The starting design is a helical minibinder of 76 residues, which lays its second and third helices against strands and loops of its target, an FHA domain-containing protein from Pseudomonadota. All structures and binding outcomes described here are computed, not measured.

Target sequence: MTQPRATLQAMTPEAEQASGTQSIPINNLPFRVGREARLGMDKGNLVIKERRKLDHSPNNDIYLIDHGKPLNISREHFLIEKDGNGGYKLVDRGSACGTQVGNNSVGGRDQGGDCPLLPGTVIIIGTPSSPYIYKFTIED

Starting binder: GLFDDLERLFRRFFTPANAATLRQLFEEESRGGMSEREHLDLARYATAISAENGLITSAQADEIVREAQKVWRRNQ

The two are predicted to dock like this:
């Protein structure tokens, strides 16, 4: 029995740098994507937090390093899940900048939202001008 | 060396406590070695978070990244 293999493929150097790899395997669903939060604030001062994927209860399956000005990637940006009909959907988790899914804009201004996600669809994490561009692929 | 130079750079823009925290971040993330690309990625990450939280301006964030590259190259 053949199992389909889902991946996110980095389409820009910025996306590859953010993930540290060109090809991100989607090994579980829902698959949560968000910004690395190794540095935070406590009472007005910078503090170092434990690396999130080493956390006891991680909030993402992959953590992206956002290098941009302004930031495009929210700490809890989106997830990919099954849609109940054998297909996939993308859920924006209330991101500040939104998620571009093919020709659809999802979320932004903390609104959240979802839309269908087809194999071959290009995902832009953030506003349409964001350099964090991935392609959702399914390989049999 | 590198981390003393980075802390001196950060002290130009941050409080002493925050500069020390940033130095510590670079020390921890550099264990096992770090390429120039990884060093710059970390600098961009740290300054982006700092700017988002109002500790520095966007212009200062850009200057810190440029200076961090010089610091790294000087210490190779």
């Amino acid at each position: 029995m053949t199992q389909p293999r889902a991946t996110l493929q980095a389409m820009t150097p910025e996306a590859e740098q953010a993930s540290g790899t060109q090809s991100i395997p989607i090994n579980n669903l829902p698959f949560r994507v968000g910004r690395e939060a190794r540095l935070g604030m406590d009472k007005g001062n910078l503090v170092i937090k434990e690396r999130r994927k080493l956390d006891h209860s991680p909030n993402n399956d992959i953590y992206l390093i956002d290098h941009g000005k302004p930031l495009n990637i929210s700490r809890e940006h989106f997830l990919i899940e099954k849609d109940g009909n054998g297909g996939y959907k993308l859920v924006d988790r209330g991101s500040a900048c939104g998620t571009q899914v093919g020709n659809n804009s999802v979320g932004g201004r903390d609104q959240g939202g979802d839309c269908p996600l087809l194999p071959g669809t290009v995902i832009i994490i953030g506003t349409p001008s964001s350099p964090y561009i991935y392609k959702f692929t399914i390989e049999d | 060396g590198l981390f003393d130079d980075l802390e001196r750079l950060f002290r130009r823009f941050f409080t002493p406590a925050n500069a020390a925290t940033l130095r510590q971040l670079f020390e921890e993330e550099s264990r096992g070695g770090m390429s120039e690309r990884e060093h710059l990625d970390l600098a961009r990450y740290a300054t982006a978070i700092s700017a988002e939280n109002g500790l520095i301006t966007s212009a200062q964030a850009d200057e810190i990244v440029r200076e961090a590259q010089k610091v790294w190259r000087r210490n190779q």

On binder helix 2, N18, T21, L22, Q24 and L25 cover a hydrophobic patch formed by target L39, L46, V47 and I48, while E28 and E29 form salt bridges with target R38. On helix 3, Y45 hydrogen-bonds to the backbone of target E36, R38 and L39, and I49 rests on target L39.

Round 1 makes the binder replacements I49F+A51V+S58E+Q60D. Of the old residues, only I49 has a firm contact, with target L39. Predicted binding is essentially unchanged, and the starting design is kept. The binder shifts and F49 spreads over target L39, G40, M41 and L46, so added contacts need not bring a gain.

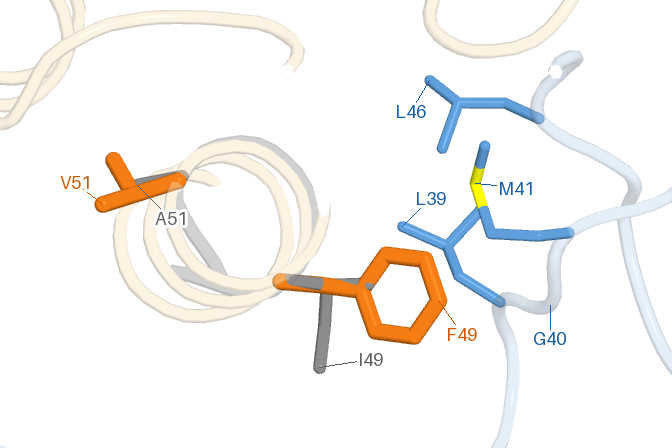
I49F and A51V near target L39, G40, M41 and L46, with the old binder laid onto the new pose, old side chains gray, new ones orange and target residues blue. Throughout, dashed lines are the polar contacts of just the one model drawn; the text goes by what most predictions agree on, which may be fewer bonds.

Round 2 tries N18I+L22Y+E28D+I49M. Binder N18 and L22 meet target L46, E28 pairs with target R38, and I49 touches target L39. Predicted binding is reduced. The variant cannot be placed reliably, though isoleucine lacks the side-chain hydrogen bonding of N18, which may matter.

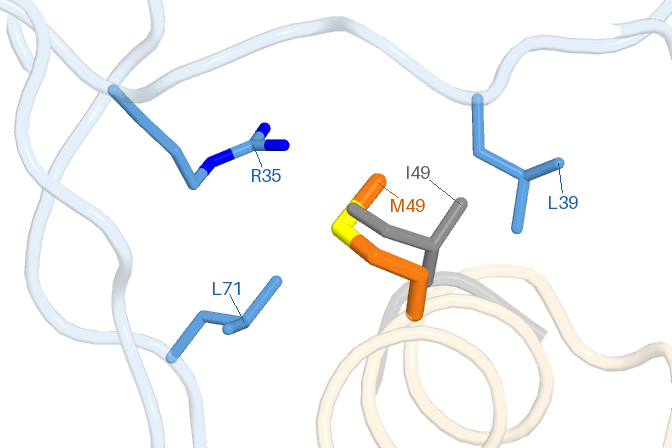
I49M on the earlier pose, near target R35, L39 and L71.

In round 3, L22F+Y45N+A46F+L55W alters residues around target L39, M41 and L46, including the tyrosine that bonds to the target backbone. The set is computed to be strongly unfavorable, and no dependable pose emerges. Three larger rings may crowd the interface while asparagine falls short of the target.

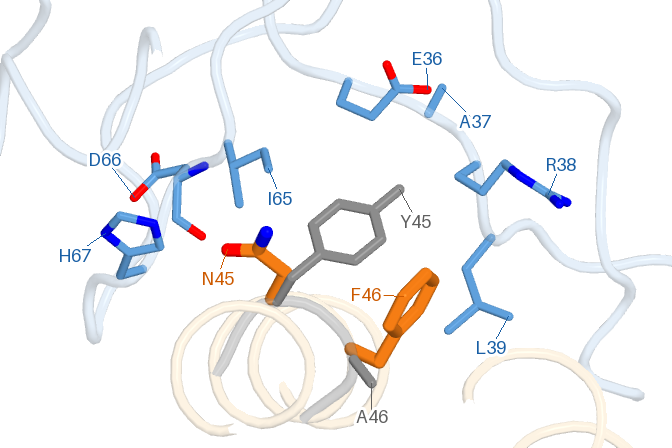
Y45N and A46F on the earlier pose, beside target E36, R38, L39 and I65.

Round 4 brings N18S+S30M+T47V+A48G. Binder N18 bonds to the backbone of target L46, A48 grazes target G68 and L71, and the others lack steady partners. Predicted binding is reduced. With the placement uncertain, no single replacement can be blamed.

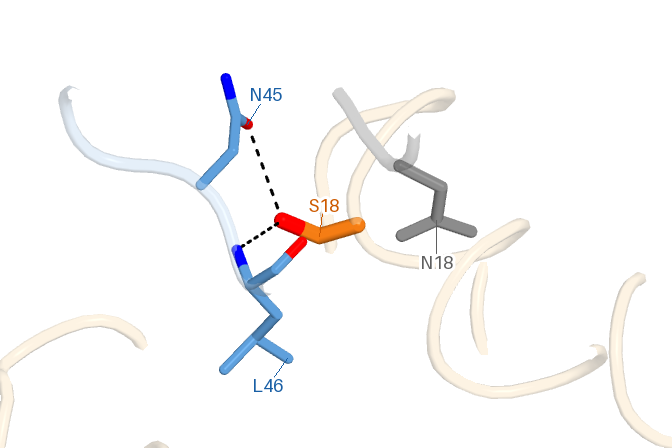
N18S beside target N45 and L46.

Round 5, Q24G+L25I+Y45S+D62L, changes two residues lying on target I48, the backbone-bonding tyrosine, and an aspartate that brushes target K69. It is computed to be unfavorable. There is no trustworthy pose, but glycine and serine plausibly leave target surface uncovered.

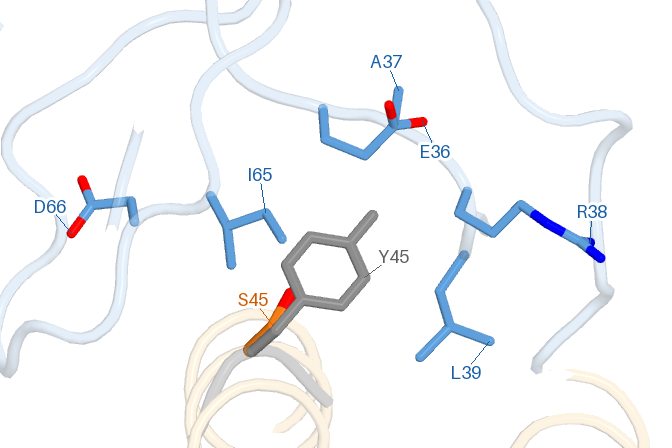
Y45S on the earlier pose, near target E36, R38 and L39.

Round 6 tests L22H+Y45R+E52R+N53Y, whose old residues touch target L46, L39, L71 and M41, respectively. Predicted binding is greatly improved, and all four replacements enter the best design so far.

In a shifted pose, binder R45 forms a salt bridge with target E36 and leans on target Y63. Binder R52 hydrogen-bonds to the backbone of target A18 and Y63. Binder Y53 bonds to the backbone of target L39 and covers target G40, M41, L46 and I65, while H22 stays on target L46. Binder T21 also gains a bond to that leucine's backbone. Long side chains with polar tips probably suit this surface because they can both cover hydrophobic groups and reach exposed backbone, although their separate contributions are unknown.

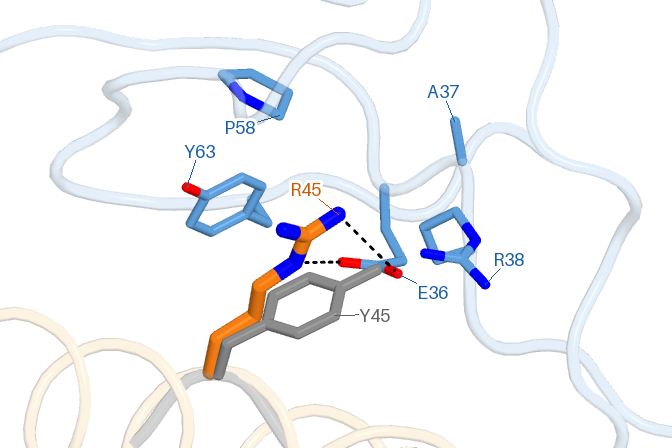
Y45R near target E36, R38 and Y63, with the old binder laid onto the new pose.

Round 7 applies T21Y+A46Y+I49R+L55W to this design. The old residues surround target L39 and L46, with T21 bonding to the latter's backbone. The combination is computed to be highly unfavorable. No clear placement results, perhaps because four larger side chains overfill a close fit.

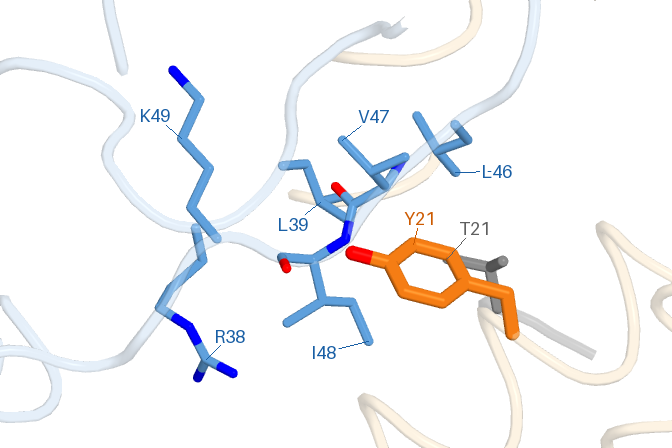
T21Y on the earlier pose, beside target L46, V47 and I48.

Round 8 is L25T+E28V+R45P+Y53Q. Binder L25 and Y53 contact target L39, while E28 and R45 pair with target R38 and E36. Predicted binding is sharply reduced, and the pose is unresolved. Removing two salt-bridging charges and putting proline into a helix are both likely costs.

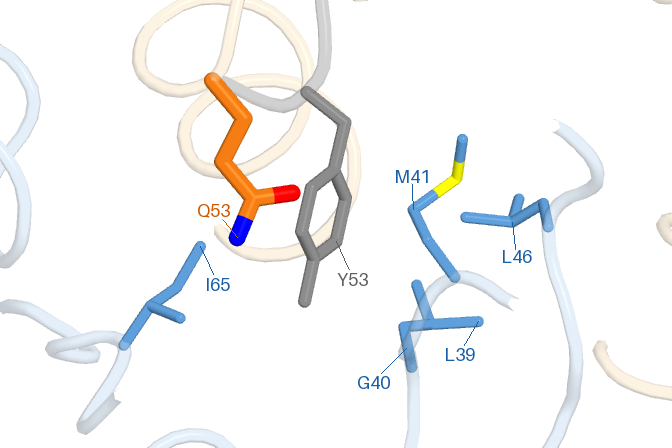
Y53Q on the earlier pose, among target L39, M41, L46 and I65.

In round 9, E29F+I49L+R52W+Y53D replaces a partner of target R38 and R51, along with three residues touching target I65. This is computed to be very unfavorable. The new contacts are uncertain, but aspartate seems poorly suited to the hydrophobic site of binder Y53.

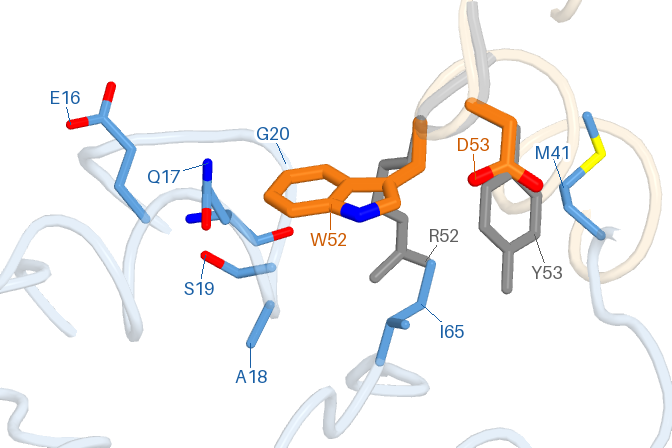
R52W and Y53D on the earlier pose, near target A18, S19, G20, M41 and I65.

Round 10 introduces L25A+E29W+A46Q+S50D. Binder L25 lies on target L39, E29 pairs with target R38 and R51, and A46 and S50 skim the hydrophobic patch. Predicted binding is much reduced. Binder W29 rests on target R38 without the salt bridges, A25 touches target I48, Q46 meets target L39, and Y53 leaves target L46. Lost charge pairing and an aspartate beside the patch may both contribute.

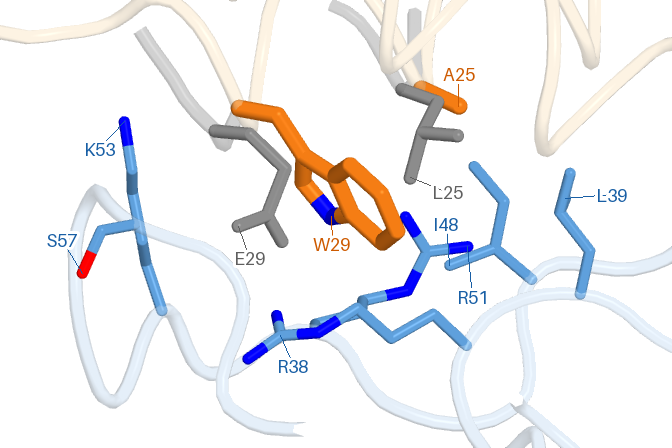
E29W and L25A with target R38, L39, I48 and R51.

Round 11 makes T21A+Q24E+R45Y+Y53N. Binder T21 and Q24 share target I48, R45 pairs with target E36, and Y53 bonds to target L39. The result is computed to be strongly unfavorable, with no reliable pose. Returning positions 45 and 53 to their starting residues may undo the arrangement of helix 3.

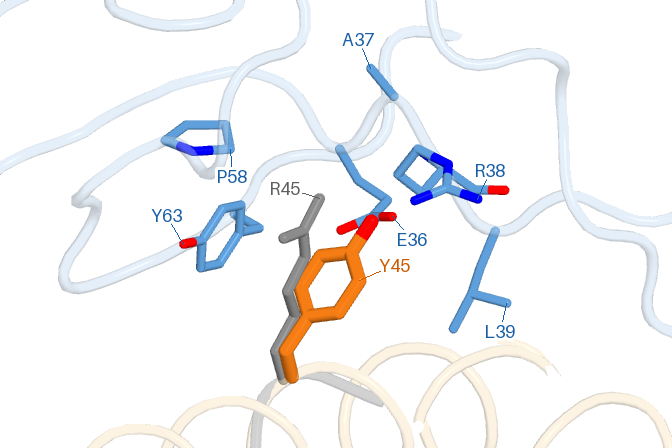
R45Y on the earlier pose, near target E36, R38 and Y63.

Round 12, L25A+R45T+R52A+L55K, exchanges two leucines on the hydrophobic patch and both arginines that contact target Y63. Predicted binding is greatly reduced. The variant's position is unclear, but the shorter side chains probably lose reach, and lysine would put a charge beside target M41 and L46.

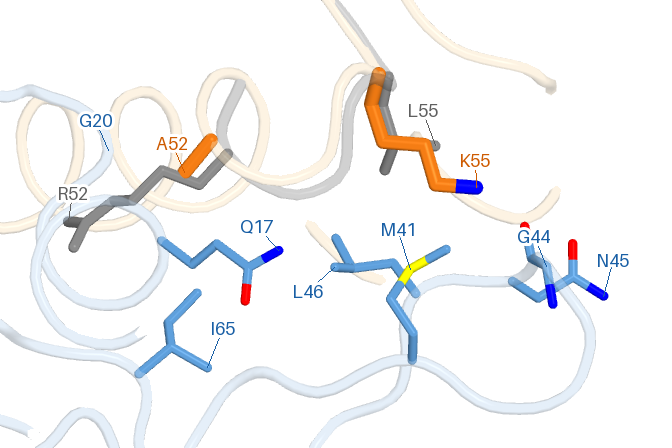
R52A and L55K on the earlier pose, near target G20, M41, L46 and I65.

Round 13 tries T15S+N18S+H22L+M34P. Binder N18 and H22 contact target L46, whereas T15 and M34 have no steady partner. The set is computed to be favorable and is carried forward in the best design so far.

Binder S15 and S18 now hydrogen-bond to target N45, and S18 keeps the bond to the backbone of target L46. The restored L22 touches target L39 and L46, while P34 makes no lasting contact. Binder F14 and A17 also settle onto target L46 and N45, suggesting that small serines let this end of helix 2 sit closer. N18S was also part of round 4, a reminder that a group's outcome says little about any one member.

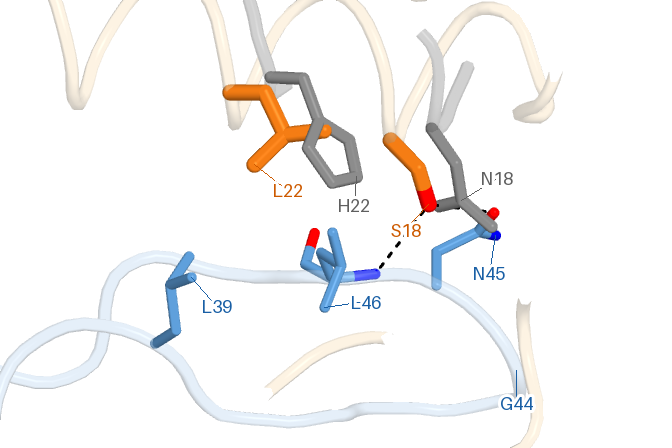
N18S and H22L with target L39, N45 and L46.

Round 14 tests Q24H+E29P+R31M+R52Q. Binder Q24 touches target I48, E29 pairs with target R38, and R31 lies near the like charge of target R52. The binder's own R52 bonds to target A18 and Y63. Predicted binding is steeply reduced. The pose moves: H24 stays on target I48, P29 and M31 lack steady contacts, and Q52 bonds to target H67. The lost salt bridge and backbone bonds probably outweigh any relief of repulsion.

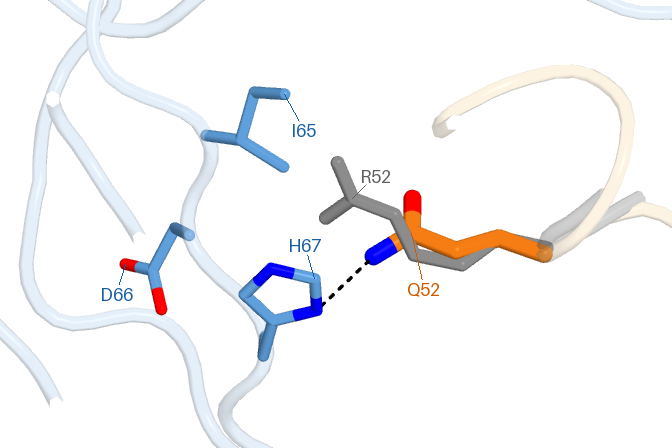
R52Q near target I65, D66 and H67, with the old binder laid onto the new pose.

In round 15, S15F+Q24L+E28I+R31H changes neighbors of target N45, I48, R38 and R52, respectively. It is computed to be highly unfavorable. No pose is convincing, but nonpolar side chains at binder positions 15 and 28 cannot keep the hydrogen bond and salt bridges, a plausible cause.

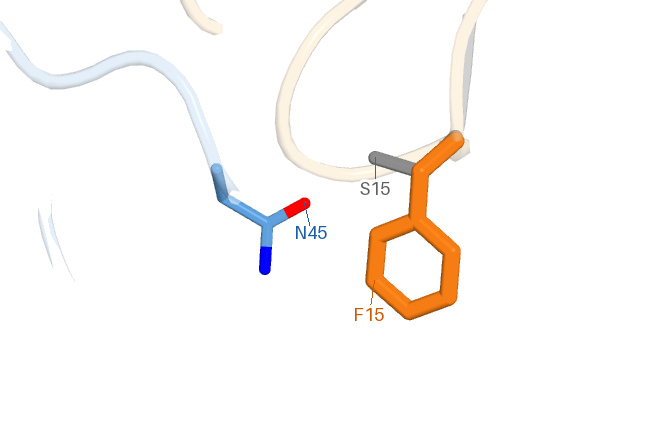
S15F on the earlier pose, beside target N45.

Round 16 applies T21V+L22V+L25D+I49V to four residues covering the patch around target L39 and L46. Predicted binding is much reduced. Binder D25 gains a salt bridge with target R38, but V21 loses the backbone bond to target L46, V22 only grazes that leucine, and V49 leaves target I65. Binder Y53 also loses its backbone bond. A new charge pair apparently cannot repay these losses.

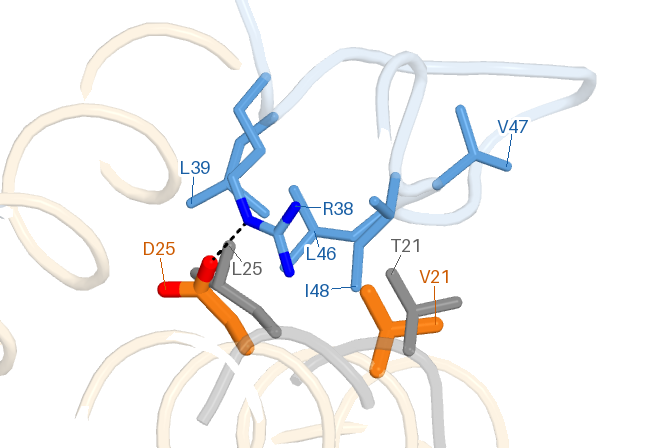
T21V and L25D with target R38, L39, L46 and I48.

Round 17 is E28R+R45K+A46N+Y53F. Binder E28 pairs with target R38 and R51, and R45 with target E36, while A46 brushes target L39 and Y53 bonds to its backbone. The set is computed to be strongly unfavorable. Binder R28 bonds to the backbone of target E50 and R51, and N46 to target R38, but the salt bridges at 28 and 45 vanish and K45 sits near positive target R38. Binder F53 keeps the ring contacts without the hydrogen bond. Poorer charge matching and the missing hydroxyl are likely reasons.

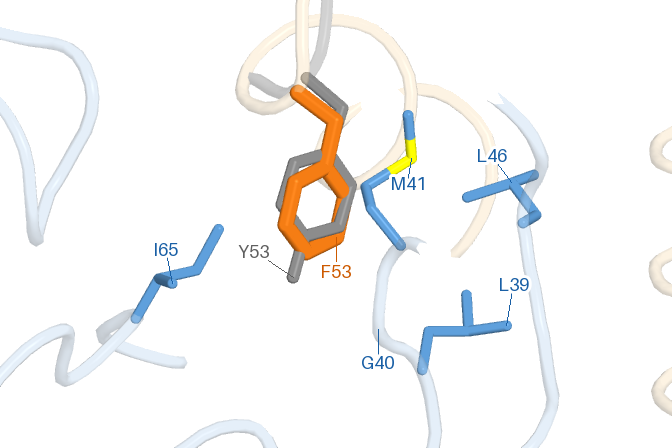
Y53F among target L39, G40, M41, L46 and I65.

The best design overall comes from round 13. It differs from the start by T15S+N18S+M34P+Y45R+E52R+N53Y, and its predicted binding is greatly improved, with a confidently modelled interface.

Final binder: GLFDDLERLFRRFFSPASAATLRQLFEEESRGGPSEREHLDLARRATAISARYGLITSAQADEIVREAQKVWRRNQ

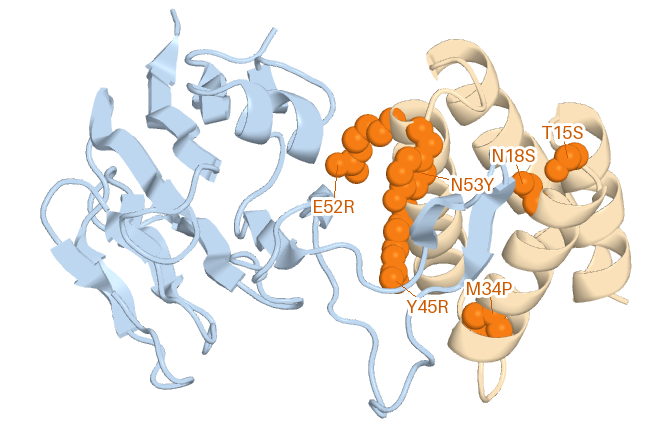
The whole final complex, with the target pale blue, the binder pale orange and side chains that differ from the start as orange spheres.

The predictions favor a binder that covers target L39, L46, I48 and I65 with medium-sized hydrophobic side chains, here L22, L25, I49 and L55. Beside these, they favor small hydrogen-bonding residues at binder positions 15, 18 and 21, facing target N45 and the backbone of target L46. Preferred charges complement the target, with glutamates at 28 and 29 toward target R38 and R51, and arginine at 45 toward target E36. Arginine at 52 and tyrosine at 53 combine surface coverage with bonds to the target backbone.

Because the replacements come in groups, these preferences remain inferences. On that evidence, the predictions disfavor crowding the patch with several bulky residues, adding charge against its hydrophobic center, removing the glutamates' negative charge, and shortening the side chains at binder positions 45, 52 and 53.